# Minibinder mutations at the acidic, helical face of a DUF86 domain-containing protein

The target was a DUF86 domain-containing protein, and the binder was a 64-residue minibinder.

Target sequence: MSVRSDAIFVLHILDAADKIAAYVKDLSEDAFRERSMVHDAVIRQIEIIGEATKNLSPEFRASHSAIPWGDMAGMRDKLIHGYMGVDLQAVWDTARDDVPALSSYLRRVVGSGEGSNGT

Starting binder sequence: SAAEEALARLRDPSLSVDEARLVELRAVFGYLAHGDPNDPEARRGLREVRERYREVKRAAEAAQ

Here is the predicted structure of the unmutated complex.
């Protein structure tokens, strides 16, 4: 039940991360900042990551405590208050580099967690 | 602060590159969640964390 639900929300996080990577592929920072539809799309995917994170079980988050779950969830709440409170350079750097790193790490730990525990 | 905590952690030579990256990510996501983009100290703190991680990564790559 909660384990099965956690897997679904992890897939939501990974899917949003893939979309962010696609949206910023081959863009410069200047192009990102000038294209409001692109940075709005990226911010929406970051919000989706935060929402999916809020739905993860406390047990799942505790077993992967090196991941900053609380701050990931907090990004959603901050971004809902809109454009004026968002540092677009930080969003760009996050979309280009940080979300892919989180996604790569998350794919590894979900896979190894299943294999390392055996029965 | 989150940036100060991250910088202190990034001085630990026993961190793997992966662990150091997660320390950076915590500071980045903390800044996005709680930081004030109009506060130059918050922006400087994040920049310092990013620069420190890049130093850690470069040192690890040079050692290979």
């Amino acid at each position: 039940m909660s384990v099965r639900s956690d897997a679904i929300f992890v897939l939501h996080i990974l899917d949003a991360a893939d979309k962010i990577a696609a949206y910023v592929k081959d863009l410069s920072e200047d192009a990102f900042r000038e294209r409001s539809m692109v940075h709005d799309a990226v911010i929406r995917q970051i919000e989706i990551i935060g929402e999916a994170t809020k739905n993860l079980s406390p047990e799942f988050r505790a077993s992967h405590s090196a991941i900053p779950w609380g701050d990931m969830a907090g990004m959603r709440d901050k971004l809902i208050h809109g454009y004026m409170g968002v540092d677009l350079q930080a969003v760009w750097d996050t979309a280009r580099d940080d979300v892919p790193a989180l996604s790569s790490y998350l794919r590894r730990v979900v896979g190894s967690g299943e294999g390392s525990n055996g029965t | 602060s989150a940036a100060e905590e991250a910088l202190a952690r990034l001085r630990d030579p026993s961190l793997s590159v992966d662990e150091a990256r997660l320390v950076e990510l915590r500071a980045v996501f903390g800044y996005l969640a709680h930081g004030d983009p109009n506060d130059p100290e918050a922006r400087r703190g994040l920049r310092e964390v990013r620069e420190r991680y890049r130093e850690v990564k470069r040192a690890a790559e040079a050692a290979q």

The site posed a mixed chemical problem. The target offered a cluster of acids (E29, D87, D93, D97 and D98), a few bases (K78, R96 and R108), and nonpolar ground around M72, M75, L79, A101 and L102. A binder therefore had to place charge and greasy surface side by side. In the starting model, binder helix 2 supplied most of the nonpolar contacts through residues such as L25, F29 and L32, while arginines on helices 2 and 3 reached target acids. Structures and outcomes alike were computed from modelled interfaces, not measured, so whether any of these designs really binds is unknown. Each variant was compared with the baseline, meaning the best design up to that point.

## 1. F29T and Y31F

Two aromatic positions on binder helix 2 were changed together. Curator note: with F29T and Y31F in place, the binder plausibly bound the target far worse than the baseline, by prediction. F29 had touched target P68, D71, M72, M75, T94 and L102, and Y31 had hydrogen-bonded to target D87 while also contacting A90. The model gave no reliable placement for the variant, so its new contacts could not be read. Threonine is smaller and more polar than phenylalanine, which may have cost nonpolar contact, but the two mutations were not separated. The starting design remained the baseline.

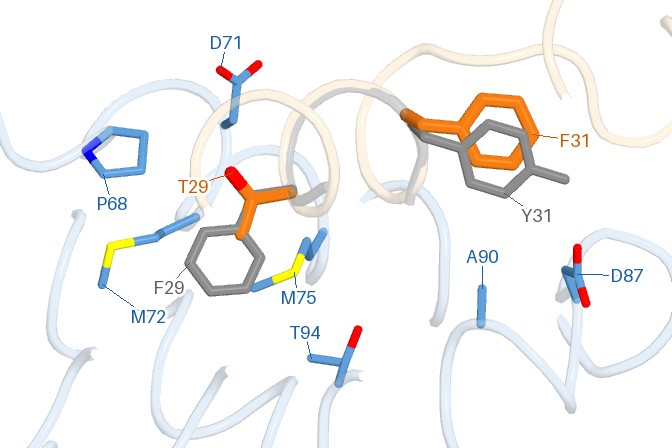
Close-up of F29T and Y31F laid onto the earlier design's pose, with the old side chains in gray, the new ones in orange and target residues, including M72, M75 and D87, in blue. Only one of the repeated predictions is pictured each time, with dashes for its possible hydrogen bonds; some don't hold up in repeat predictions, and the text doesn't count them.

## 2. K57E

This mutation replaced a base with an acid on binder helix 3. Computationally, the binder carrying K57E bound unfavorably compared with the baseline. K57 had no lasting contact with the target, and the variant could not be placed with confidence. The contacts therefore do not explain the result. The baseline was unchanged.

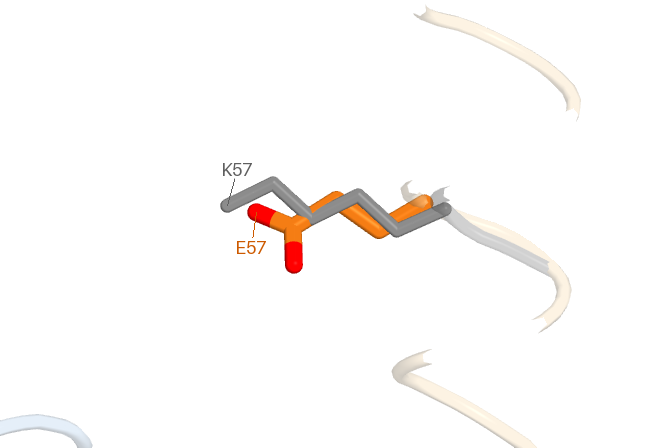
Close-up of K57E, with no target residue close enough to be drawn.

## 3. L25V and L32Y

Two leucines on binder helix 2 were replaced, one by a smaller side chain and one by an aromatic with a hydroxyl. Relative to the baseline, L25V and L32Y together were predicted to weaken the association with the target by a large margin. L25 had lain against target D98 and L102, and L32 against M75, A90 and T94. No trustworthy pose was obtained for the pair. The changes in size may have disturbed these nonpolar contacts, though neither mutation can be blamed alone. The starting design still stood as the baseline.

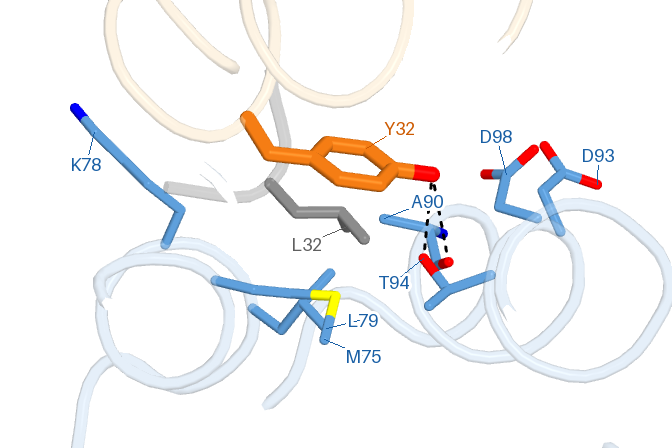
Close-up of L32Y, with target residues including M75, A90 and T94.

## 4. D18E and V23T

One mutation lengthened an acid on binder helix 2, and the other exchanged valine for the more polar threonine on the same helix. Once D18E and V23T were made, the binder was expected to grip the target more tightly than the baseline did. D18 had formed a salt bridge with target R108; E18 kept it and added contact with target Y105. Residue 23 had no steady target contact before or after. The longer acid may have helped by reaching more of the target, but the contribution of V23T was not isolated. This variant, with E18 and T23, became the new baseline.

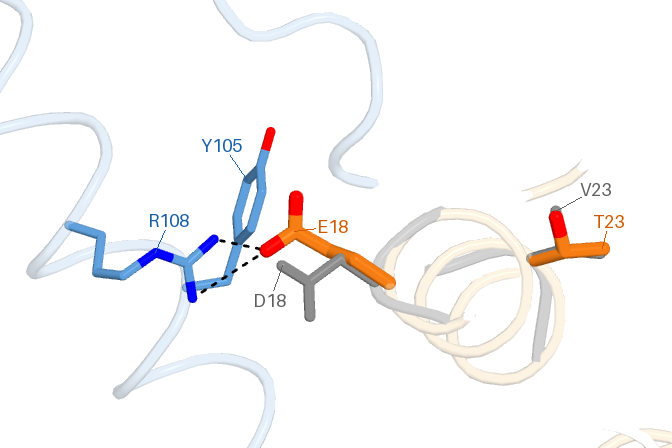
Close-up of D18E and V23T, with target residues Y105 and R108.

## 5. L32Y and A33E

Neighboring residues on binder helix 2 were changed, with tyrosine entering at 32 and an acid at 33. L32Y and A33E, when placed in the baseline, shifted predicted binding to the target strongly in the unfavorable direction. L32 had touched target M75, A90 and T94, while A33 had sat against D71, G74 and M75. The variant had no dependable pose. A larger, negatively charged residue at 33 would probably suit the neighborhood of target D71 poorly, but the pair leaves the cause unresolved. The baseline from trial 4 was kept.

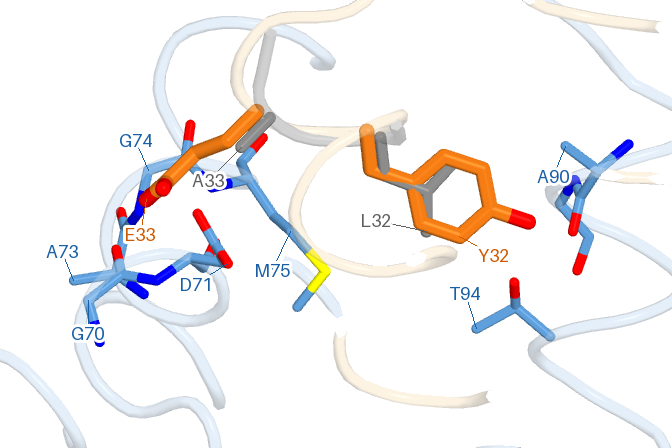
Close-up of L32Y and A33E laid onto the earlier design's pose, with target residues including D71, G74 and M75.

## 6. E24F

Here an acid on binder helix 2 gave way to a nonpolar aromatic. Curator note: with E24F in place, the binder plausibly bound the target far better than the baseline, by prediction. E24 had sat near target D98, an unfavorable meeting of like charges. F24 instead contacted target D97, D98 and A101. The binder also moved in the model: R21 lost its hydrogen bond to the backbone of D97 and its salt bridge with D98, gained contact with S104 and Y105, and came near the like-charged R108. Removing a negative charge from beside D98 probably outweighed those losses. The variant became the baseline, now carrying E18, T23 and F24.

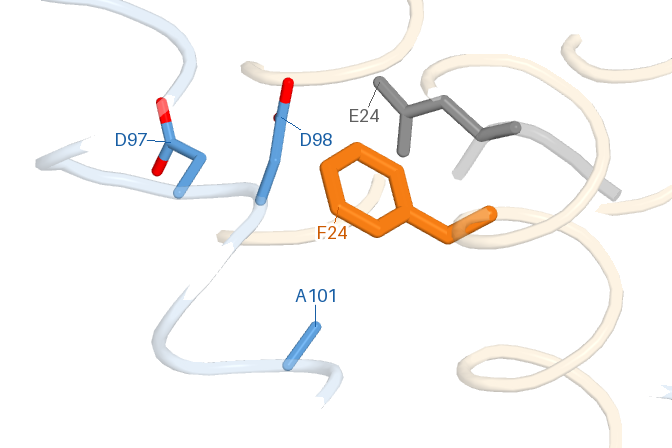
Close-up of E24F, with target residues D97, D98 and A101.

## 7. R54E

This mutation reversed the charge of an arginine on binder helix 3. Computationally, the binder carrying R54E bound far less favorably than the baseline. R54 had formed a salt bridge with target D97 and lain against target R96, despite their like charges. The variant lacked a reliable pose. Glutamate cannot make the salt bridge with D97 and would probably be repelled by it. The E18, T23 and F24 design remained the baseline.

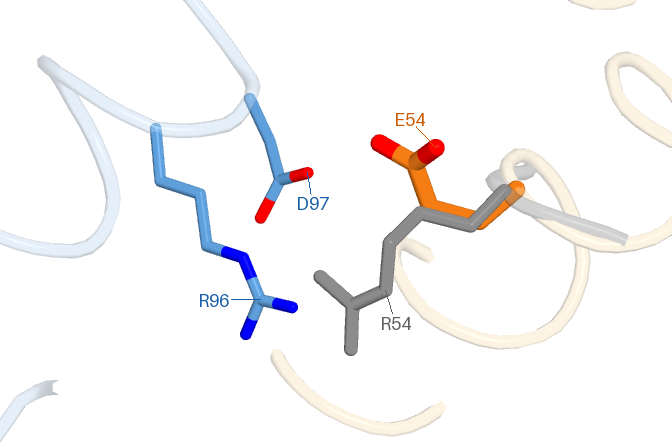
Close-up of R54E laid onto the earlier design's pose, with target residues R96 and D97.

## 8. L32H and R47E

A nonpolar residue on binder helix 2 became histidine, and a base on helix 3 became an acid. Relative to the baseline, L32H and R47E together were predicted to weaken the association with the target severely. L32 had contacted target M75, K78 and L79; H32 kept only M75 among them and gained a hydrogen bond to D98. R47 had paired with target E29 and D93 and touched Q89, whereas E47 had no lasting contact. Losing a positive charge opposite two acids is a likely part of the cost, although the mutations came together. The baseline did not change.

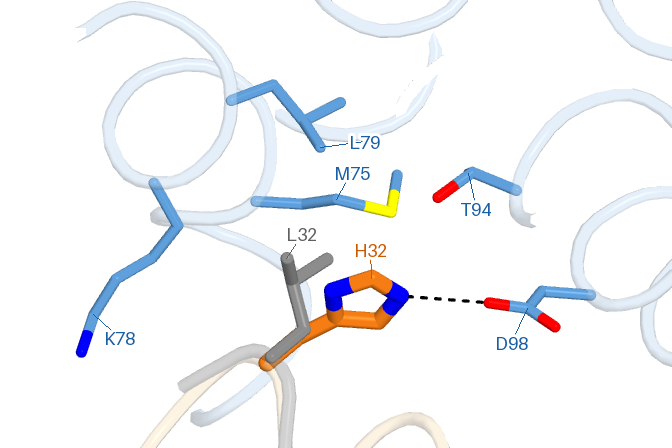
Close-up of L32H, with target residues including M75, K78, L79 and D98.

## 9. L25A and P37Y

The first mutation trimmed a leucine on binder helix 2, and the second put a tyrosine in place of a loop proline. Once L25A and P37Y were made, the binder was expected to grip the target far more loosely than the baseline did. L25 had lain against target A101 and L102, and P37 against target H81. No confident placement emerged for the variant. Alanine offers less nonpolar surface than leucine, which may have contributed, but the share of each mutation is unknown. The same baseline went forward.

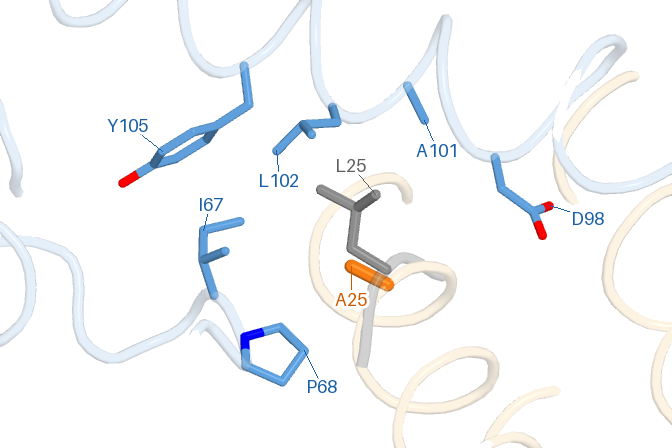
Close-up of L25A laid onto the earlier design's pose, with target residues including A101 and L102.

## 10. E18D and L32I

This variant shortened the acid at 18 and changed the branching of the nonpolar residue at 32, both on binder helix 2. E18D and L32I, when placed in the baseline, shifted predicted binding to the target unfavorably. D18 kept the salt bridge with target R108 and also touched Y105, while I32 retained all of leucine's contacts with M75, K78 and L79. Elsewhere, R21 lost contact with A101, L22 with I67, and R47 its salt bridge with E29, while R26 gained a hydrogen bond to the backbone of A66. The direct contacts at the two mutated positions do not explain the decline. The baseline stayed in place.

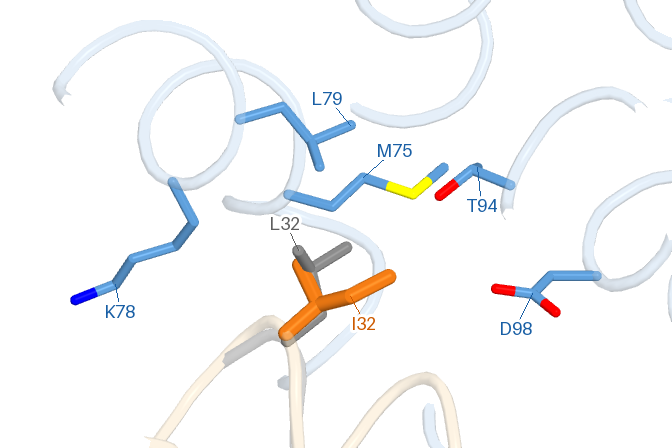
Close-up of L32I, with target residues including M75, K78 and L79.

## 11. G30Q

A glycine on binder helix 2 was replaced by the much larger, polar glutamine. Curator note: with G30Q in place, the binder plausibly bound the target far worse than the baseline, by prediction. Both G30 and Q30 made only marginal contact with target D71. The changes appeared nearby: L32 lost M75 and K78, and L22 lost I67, while L25 gained Y105. The added bulk may have disturbed these neighbors. The mutation was not carried forward.

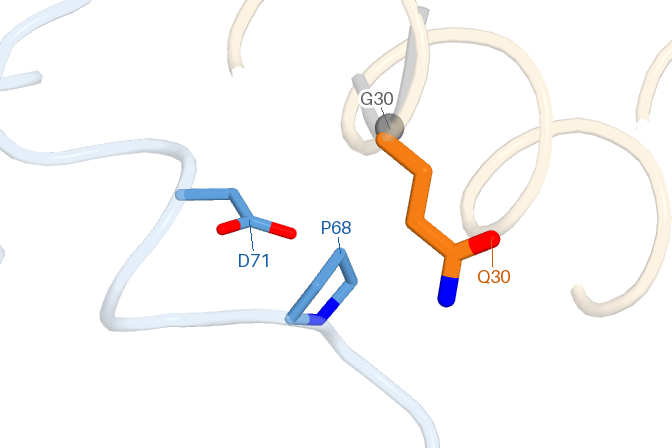
Close-up of G30Q, with target residues P68 and D71.

## 12. L32F and R54W

Aromatic residues entered at 32 on binder helix 2 and at 54 on helix 3. Computationally, the binder carrying L32F and R54W bound far less favorably than the baseline. F32 kept target M75 and K78, with a backbone hydrogen bond to K78, but lost L79. R54's salt bridge with target D97 and its contact with R96 disappeared, leaving W54 only a slight touch on D97. Tryptophan carries no positive charge to pair with that acid, a plausible source of loss, though L32F was not tested apart from it. The baseline was retained.

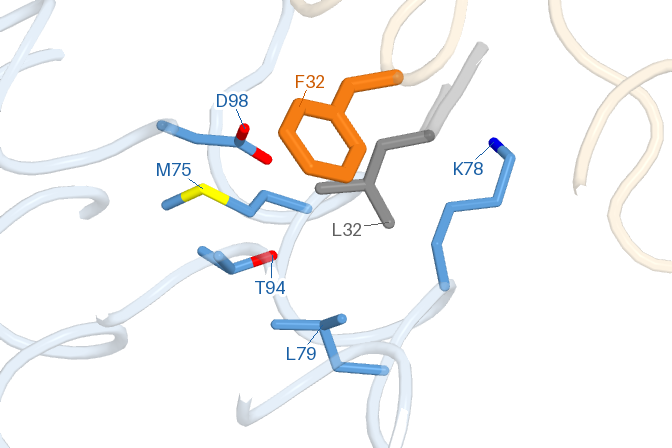
Close-up of L32F, with target residues including M75, K78 and L79.

## 13. L25M and R26M

Adjacent residues on binder helix 2 both became methionine. Relative to the baseline, L25M and R26M together were predicted to weaken the association with the target by a large margin. L25 had contacted target A101 and L102, while R26 had only grazed A66 and P68. The variant's pose was too uncertain to interpret. Those earlier contacts do not account for so large a drop, and the two effects cannot be divided. The baseline was unaltered.

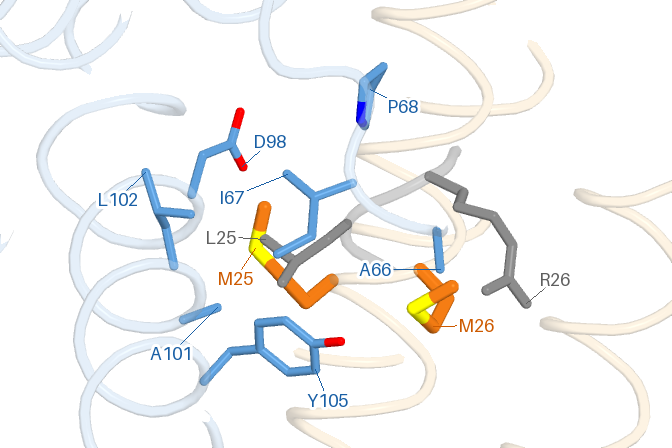
Close-up of L25M and R26M, with target residues including A66, P68, A101 and L102.

## 14. F24Y

This mutation added a hydroxyl to the aromatic ring at 24 on binder helix 2. Once F24Y was made, the binder was expected to grip the target far more loosely than the baseline did. Y24 preserved contact with target D97, D98 and A101 and even gained hydrogen bonds to D98, through both its backbone and its side chain. Meanwhile L22 lost I67, and L32 lost K78 and L79. The new polar bonds may not have repaid those nonpolar losses. F24 stayed in the baseline.

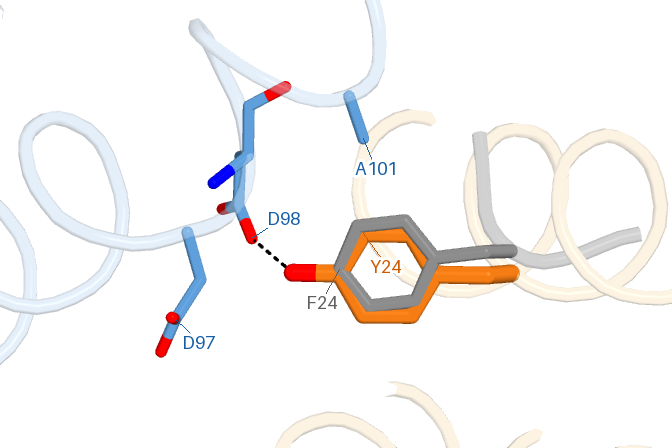
Close-up of F24Y, with target residues D97, D98 and A101.

## 15. R47M

An arginine on binder helix 3 was replaced by uncharged methionine. R47M, when placed in the baseline, shifted predicted binding to the target strongly in the unfavorable direction. R47 had made salt bridges with target E29 and D93 and touched Q89; M47 held none of these. L32 also lost contact with L79. Methionine cannot pair with acids, which probably explains much of the loss. R47 was kept.

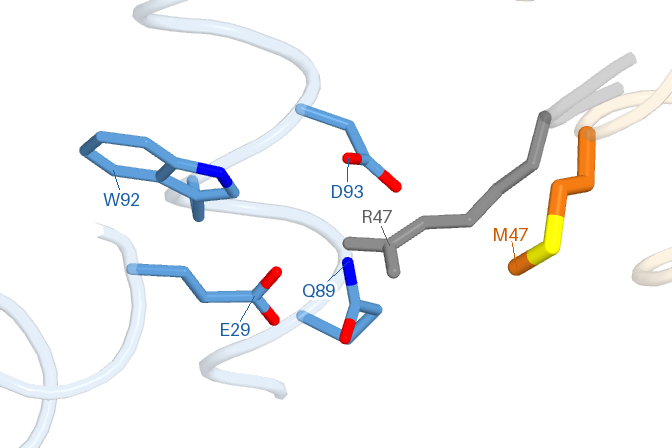
Close-up of R47M, with target residues E29, Q89, W92 and D93.

## 16. F24E and Y53F

An acid returned at 24 on binder helix 2, and the tyrosine at 53 on helix 3 lost its hydroxyl. Curator note: with F24E and Y53F in place, the binder plausibly bound the target far worse than the baseline, by prediction. E24 again sat near like-charged target D98, and F53 lost Y53's contact with A101. The binder moved in the model, and R21 recovered its salt bridge with D98 and its hydrogen bond to the backbone of D97. Renewed repulsion at D98 is a likely contributor, but Y53F was not isolated. The baseline held.

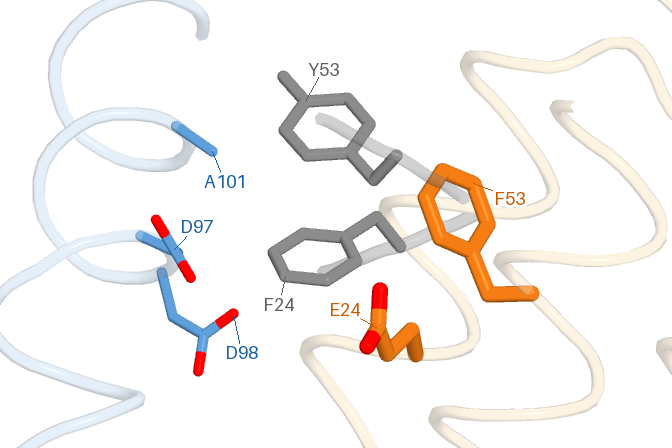
Close-up of F24E and Y53F, with target residues D97, D98 and A101.

## 17. R50P

Proline replaced an arginine within binder helix 3. Computationally, the binder carrying R50P bound far less favorably than the baseline. R50 had formed salt bridges with target D93 and D98 and also touched D97. The variant yielded no dependable pose. Proline removes the positive charge and tends to disrupt helices, so either effect could have mattered. R50 remained in the baseline.

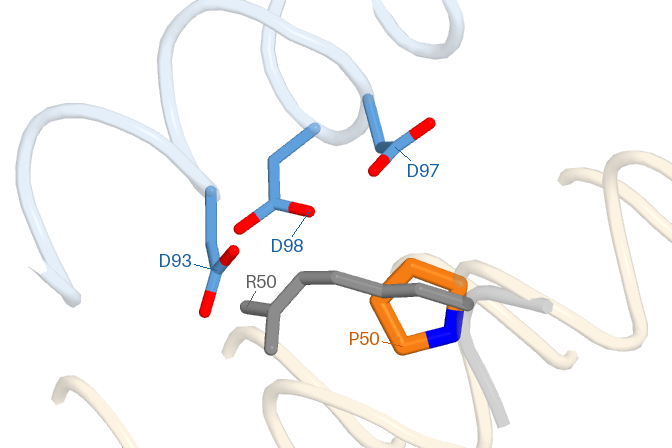
Close-up of R50P laid onto the earlier design's pose, with target residues D93, D97 and D98.

## 18. V28F and R54E

A larger nonpolar side chain was introduced at 28 on binder helix 2, together with an acid at 54 on helix 3. Relative to the baseline, V28F and R54E together were predicted to weaken the association with the target severely. V28 had touched target D98, and R54 had made its salt bridge with D97 and contacted R96. The model could not place the variant reliably. The charge reversal at 54 probably contributed, as R54E alone had also fared far worse, but the effect of V28F remains unknown. The baseline was not replaced.

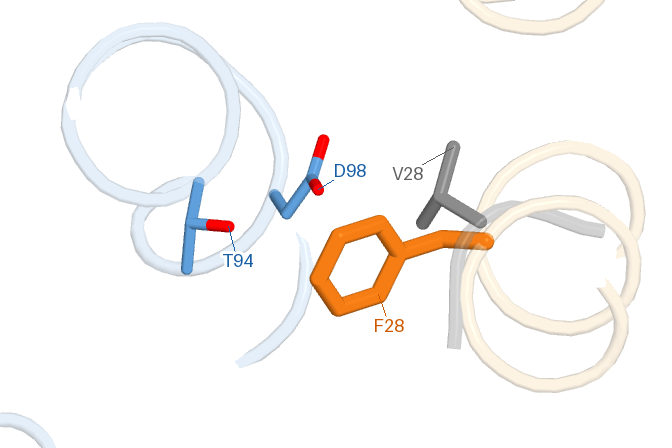
Close-up of V28F laid onto the earlier design's pose, with target residues T94 and D98.

## 19. L22Y

This mutation exchanged a leucine on binder helix 2 for a larger aromatic with a hydroxyl. Once L22Y was made, the binder was expected to grip the target far more loosely than the baseline did. Y22 kept contact with target A66 and Y105 but lost I67. L25 gained Y105, and F29 gained P68 and L102. Tyrosine's size and polarity may suit this nonpolar spot less well, although the gains elsewhere leave the size of the drop only partly explained. L22 was retained.

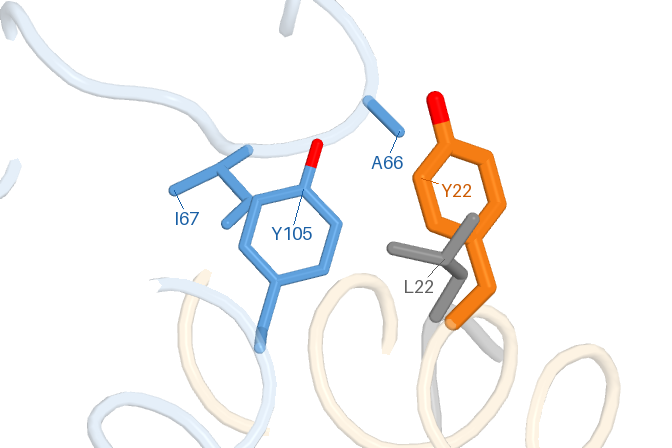
Close-up of L22Y, with target residues A66, I67 and Y105.

## Final design and what the site favors

The overall best was the variant from trial 6, which combined D18E, V23T and E24F and was predicted to bind far better than the starting design.

Final binder sequence: SAAEEALARLRDPSLSVEEARLTFLRAVFGYLAHGDPNDPEARRGLREVRERYREVKRAAEAAQ

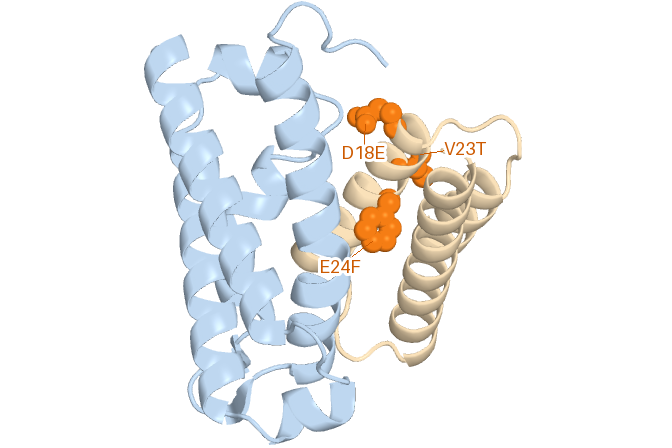
The whole final complex, with the target in pale blue, the binder in pale orange and the side chains that differ from the start as orange spheres.

The predictions favor a nonpolar strip on binder helix 2 flanked by well-placed charges. Position 24, beside target D97, D98 and A101, favors phenylalanine: glutamate was far worse in a direct comparison, and tyrosine was far worse despite added hydrogen bonds. Leucine is favored over tyrosine at 22, near A66, I67 and Y105. Leucines at 25 and 32 and phenylalanine at 29 also supply nonpolar contact, and no replacement tried there helped, but every one was tested alongside another mutation.

On helix 3, the predictions favor arginine at 47, facing E29 and D93, and at 54, facing D97. Losing the charge at 47 or reversing it at 54 was costly even as a single mutation. R50 pairs with D93 and D98, but only proline was tried there, so the need for charge was not separated from the need for an intact helix. At 18, an acid suits target R108, and glutamate appears preferable to aspartate, though both comparisons included a second mutation.

What to avoid, on these predictions, is negative charge facing the target's acids, and bulk at G30. Contact alone is an incomplete guide: K57E was unfavorable at a position with no steady target contact, and F24Y gained hydrogen bonds yet fared far worse.